The target is an HTH tetR-type domain-containing protein from Actinomycetes: MITATTPKGERRRQALVAAAAELLLEGGFDAVRHRSVATRADLPLASTTYYFESLEDLIARAVEFSGNAELEAMRRRIGEVSHRRRGAEATVELVLDLLIGGDWQDEAARGQLIARYERSVASARHPELREVQLRLRAQLEELLADVLRRSDRGVRAEHLRRLVAVVDGAVVAALTENDPDPRRMARAALLEVIDIVAPPLRSPGPEHVNGHGVRQLD

The starting design is an 89-residue minibinder: MKKKEFIRKLEEALLAVRNQPFEEAKAALRAFFAQNSGTDFQAEYELLAQMLEDFFDMFDELLEDGDVPEENLTPAFVDTFIKIVRANY

The site joins two parts of the target: an N-terminal stretch carrying T6 and the positively charged K8 and R12, and a largely helical patch around A46, T49 and Y50. The binder faces them with helix 3, helix 4 and the loop between.

Every structure and outcome here is predicted by computation, and none is measured. Each candidate makes one substitution in the working design, the best binder so far, and is compared with it.

## Candidate 1: D65N

Problem: What happens when D65N removes a negative charge from helix 3?

Solution: Predicted affinity falls, so D65 stays. The aspartate forms salt bridges with target K8 and R12, which a neutral amide cannot do. Losing them without compensation is the likely cause, though the candidate has no reliable pose to inspect.

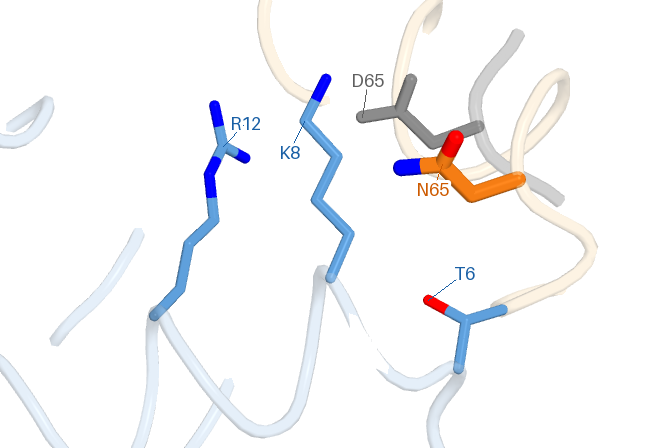
D65N, with the old side chain in gray, the new in orange, and target T6, K8 and R12 in blue. These views use one predicted model apiece and draw its polar contacts as dashes; some don't hold up in repeat predictions, and the text doesn't count them.

## Candidate 2: G66T

Problem: How does G66T, which adds a branched side chain to the loop, fare?

Solution: It is predicted to bind worse, and G66 remains. Glycine only grazes target T6, and the candidate cannot be placed with confidence. Threonine may restrict the shape of the loop.

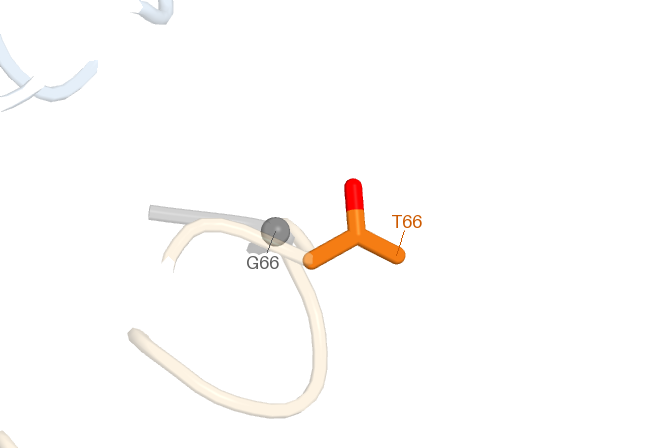
G66T, with no target residue near enough to draw.

## Candidate 3: D67E

Problem: D67E lengthens an acidic loop residue by one carbon. What follows?

Solution: The modelled interaction gets stronger, and E67 is carried forward. Aspartate hydrogen-bonds to target T6 and Y51 and pairs with R12. Glutamate gives up the last two but lies against target A4 and T5, hydrogen-bonding to the backbone of T5 and T6 and to the T6 side chain. Its extra reach seems to suit this target loop.

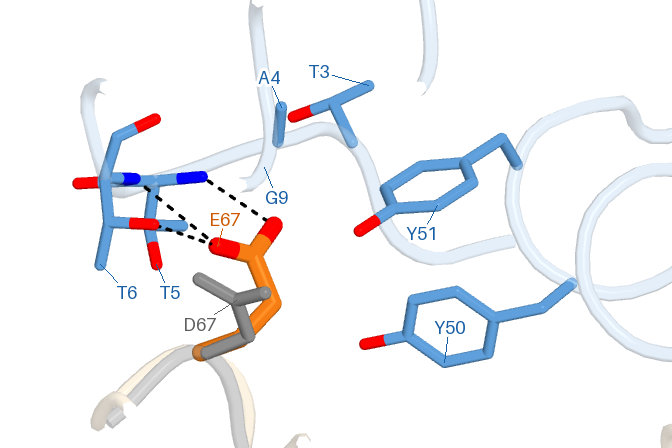
D67E beside target A4, T5, T6 and Y51.

## Candidate 4: G66N

Problem: What does G66N, a small polar addition to the loop, do?

Solution: The substitution is predicted to be neutral, so G66 stays. Both residues merely brush target T5 and T6. Asparagine adopts glycine-like backbone angles more readily than threonine, which may explain why G66N and G66T differ.

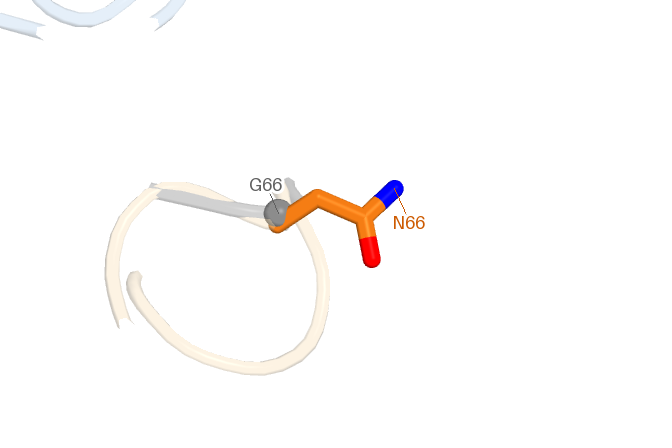
G66N, with no target residue close enough to appear.

## Candidate 5: F55R

Problem: F55R trades an aromatic ring in helix 3 for a positive charge. What is the effect?

Solution: The modelled interaction gets weaker, and the substitution is dropped. Phenylalanine rests on target A46, while the arginine candidate has no dependable pose. A long, charged side chain is probably a poor neighbour for that methyl group.

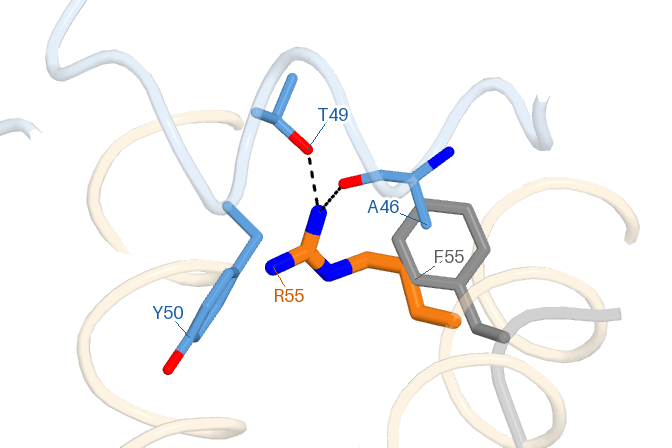
F55R near target A46, T49 and Y50.

## Candidate 6: D65Y

Problem: What if D65Y puts an aromatic ring near the end of helix 3?

Solution: Predicted affinity holds about level, and D65 stays. The salt bridges to target K8 and R12 disappear, but tyrosine lies against target T6 and K8 and hydrogen-bonds to Y51. Binder E67 also meets target Y50. These gains plausibly repay the lost charge, as the smaller asparagine may be unable to do.

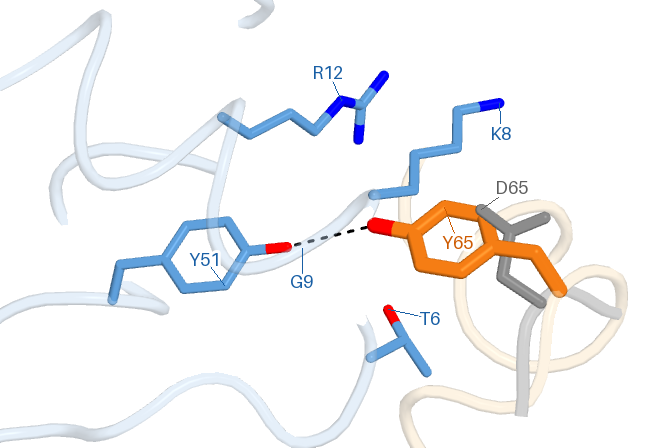
D65Y among target T6, K8, R12 and Y51.

## Candidate 7: F59V

Problem: F59V shrinks a hydrophobic residue in helix 3. How does the design respond?

Solution: Predicted affinity falls sharply, so F59 is kept. Its ring packs against target Y50, and with valine no convincing complex emerges. Valine is probably too short to replace that contact, and it also favors helices less.

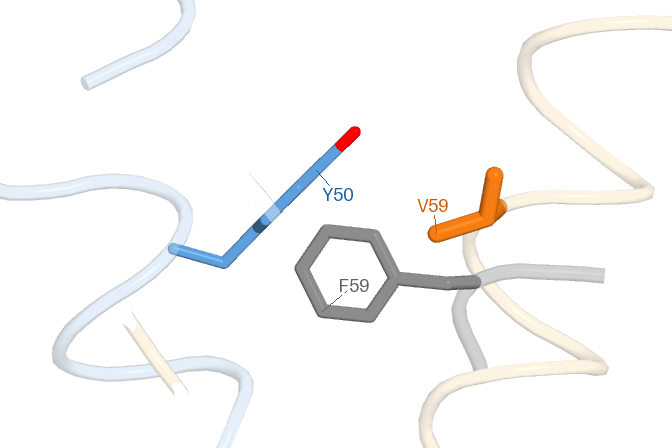
F59V next to target Y50.

## Candidate 8: F55L

Problem: How does F55L, an aromatic-to-aliphatic swap in helix 3, compare?

Solution: It is predicted to bind about equally well and is not adopted. Leucine keeps the contact with target A46, while binder M58 gains one with target Y50 and binder I84 with target A46. The ring itself appears dispensable.

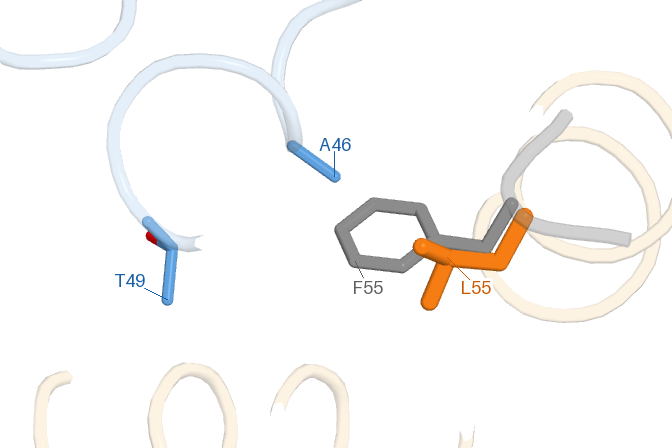
F55L beside target A46 and T49.

## Candidate 9: E67Q

Problem: E67Q keeps this loop residue's length but removes its charge. What results?

Solution: The substitution is predicted to be strongly deleterious, and E67 remains. Glutamate hydrogen-bonds to target T5 and T6, whereas glutamine yields no trustworthy pose. A carboxylate accepts hydrogen bonds more strongly than an amide, so length alone seems insufficient.

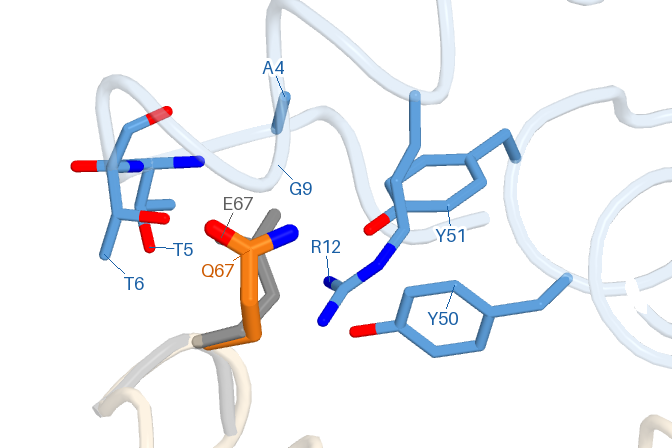
E67Q laid onto the earlier design's pose, near target A4, T5, T6 and R12.

## Candidate 10: I84M

Problem: What comes of I84M, which gives helix 4 a longer, unbranched side chain?

Solution: Predicted affinity rises, and M84 joins the working design. Isoleucine only skims target L45 and T49 at this stage, and methionine skims just T49, so the contacts do not explain the gain.

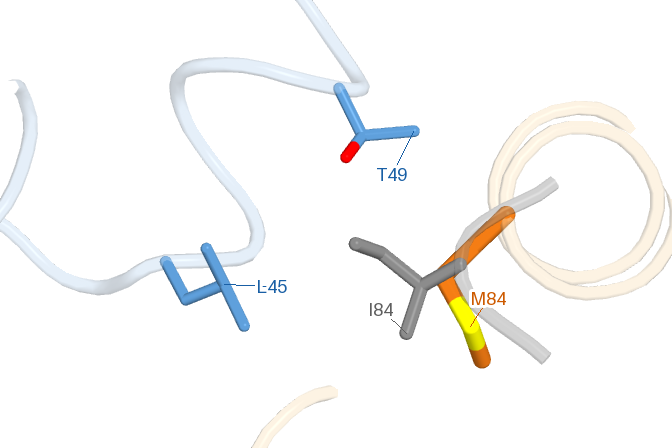
I84M near target L45 and T49.

## Candidate 11: L62I

Problem: L62I moves a side-chain branch closer to the backbone of helix 3. What changes?

Solution: The candidate is predicted to bind worse, so L62 stays. Both isomers contact target Y50. However, binder E67 loses hydrogen bonds to the backbone of target T5 and T6 and to the T6 side chain, gaining only a contact with Y51. The altered shape may disturb how the neighbouring loop sits.

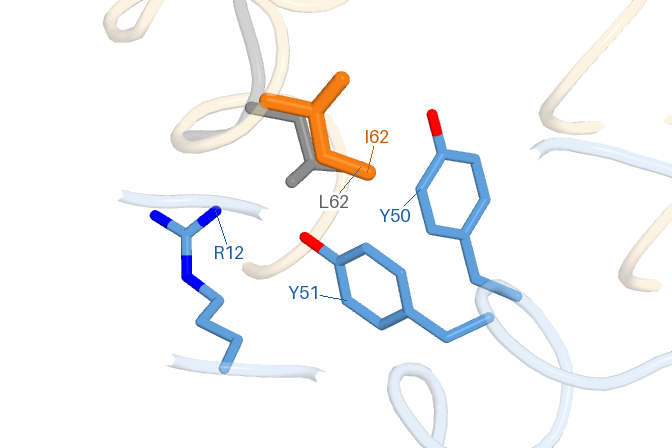
L62I with target R12, Y50 and Y51.

## Candidate 12: E67F

Problem: What happens when E67F places a hydrophobic ring in the loop?

Solution: The modelled interaction gets much weaker, and E67 is retained. No reliable pose is found. The ring cannot reproduce glutamate's side-chain hydrogen bonds to target T5 and T6, which probably accounts for the loss.

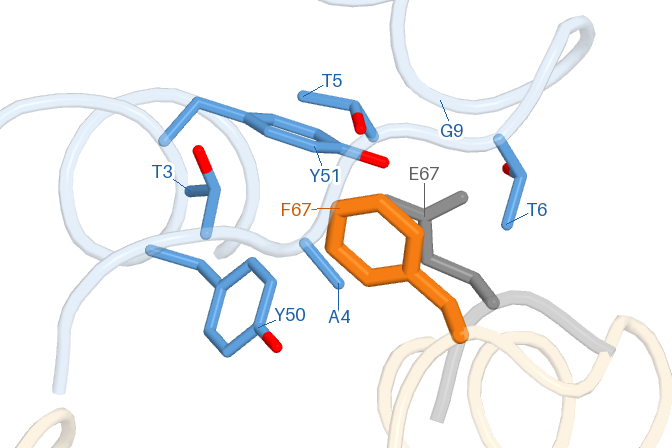
E67F near target A4, T5, T6 and Y50.

## Candidate 13: F55A

Problem: F55A cuts this helix 3 side chain back to a methyl group. How does it fare?

Solution: The substitution is predicted to be beneficial and is carried forward. Alanine hardly reaches target A46, where phenylalanine rests. However, binder M58 gains contact with target Y50, and binder T80 meets target A46 and makes a backbone hydrogen bond to T49. With leucine neutral and arginine deleterious in the predictions, removing bulk may let the surrounding residues settle better.

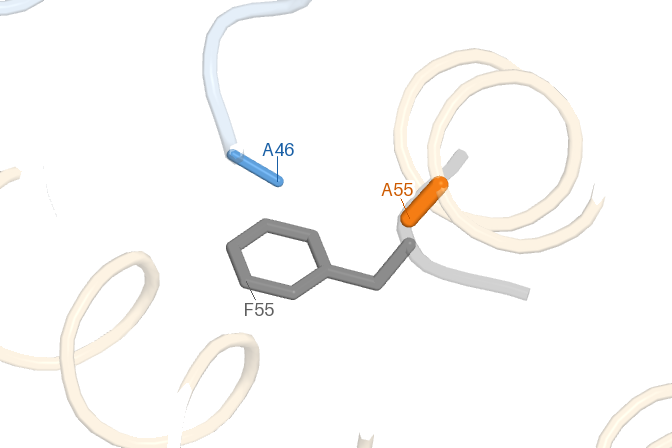
F55A beside target A46.

## Candidate 14: E67R

Problem: What does reversing a loop charge with E67R do?

Solution: Predicted affinity falls, leaving E67 in place. Glutamate's hydrogen bonds give way to glancing contacts with target T3 and T6. Binder D65 loses its salt bridge to target K8, although binder E61 gains one, and binder V68 leaves target Y50. A positive charge seems ill suited to this already basic region.

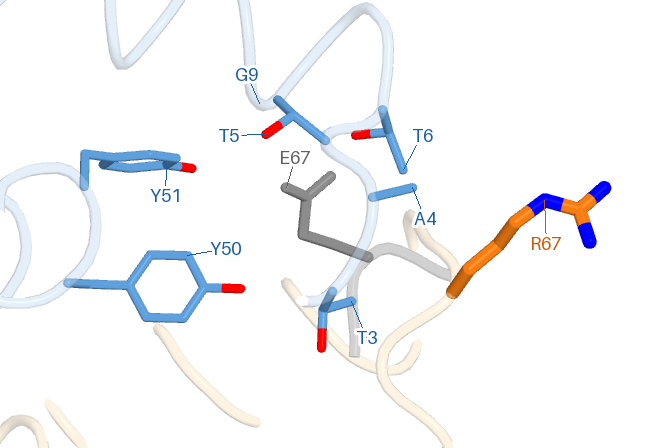
E67R among target T3, T5, T6 and Y50.

## Candidate 15: M51E

Problem: M51E replaces a hydrophobic residue in helix 3 with an acid. What follows?

Solution: The candidate is predicted to bind better and becomes the working design. Glutamate keeps methionine's contact with target L45 and adds a salt bridge to R35. Binder K83 also pairs with target E53, and binder N88 meets target L45. Together these apparently outweigh binder E67's lost hydrogen bonds to the backbone of target T5 and T6.

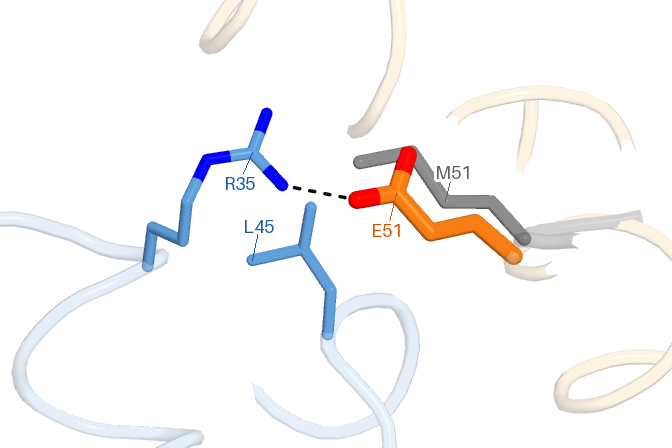
M51E with target R35 and L45.

## What the predictions favor

The best design combines D67E, I84M, F55A and M51E, and is predicted to bind far better than the start: MKKKEFIRKLEEALLAVRNQPFEEAKAALRAFFAQNSGTDFQAEYELLAQELEDAFDMFDELLEDGEVPEENLTPAFVDTFIKMVRANY

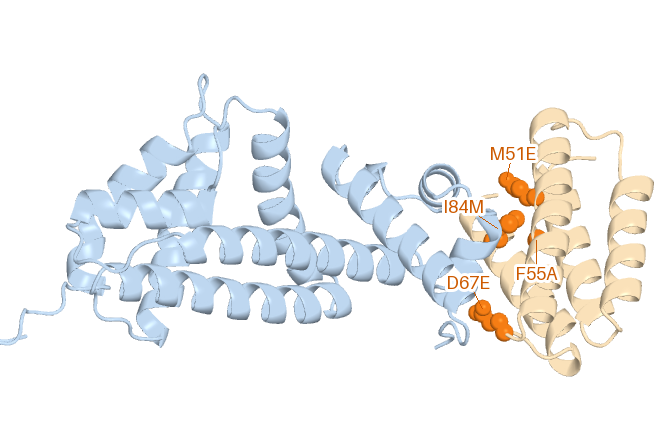
The final complex, with the target in pale blue, the binder in pale orange, and side chains that differ from the start as orange spheres.

The predictions favor a hydrophobic cluster around target Y50, built from binder M58, F59, L62, V68 and T80. Beside it, binder M84 lies against target L45, A46 and T49 in the final model. Binder position 59 prefers the aromatic ring and 62 prefers leucine, while 55 does best with small alanine.

Around this core, the models favor complementary charges: binder E51 with target R35, binder E61 with target R12, binder D65 with target K8 and R12, and binder K83 with target E53. Tyrosine is tolerated at binder position 65, where it makes other contacts. At 67, glutamate outranks every alternative tried, apparently because it offers both negative charge and reach toward the target's N-terminal loop.

In the binder, the predictions argue against arginine at 55, valine at 59, asparagine at 65, branching close to the backbone at 62 or 66, and shortening, neutralizing or reversing the acid at 67.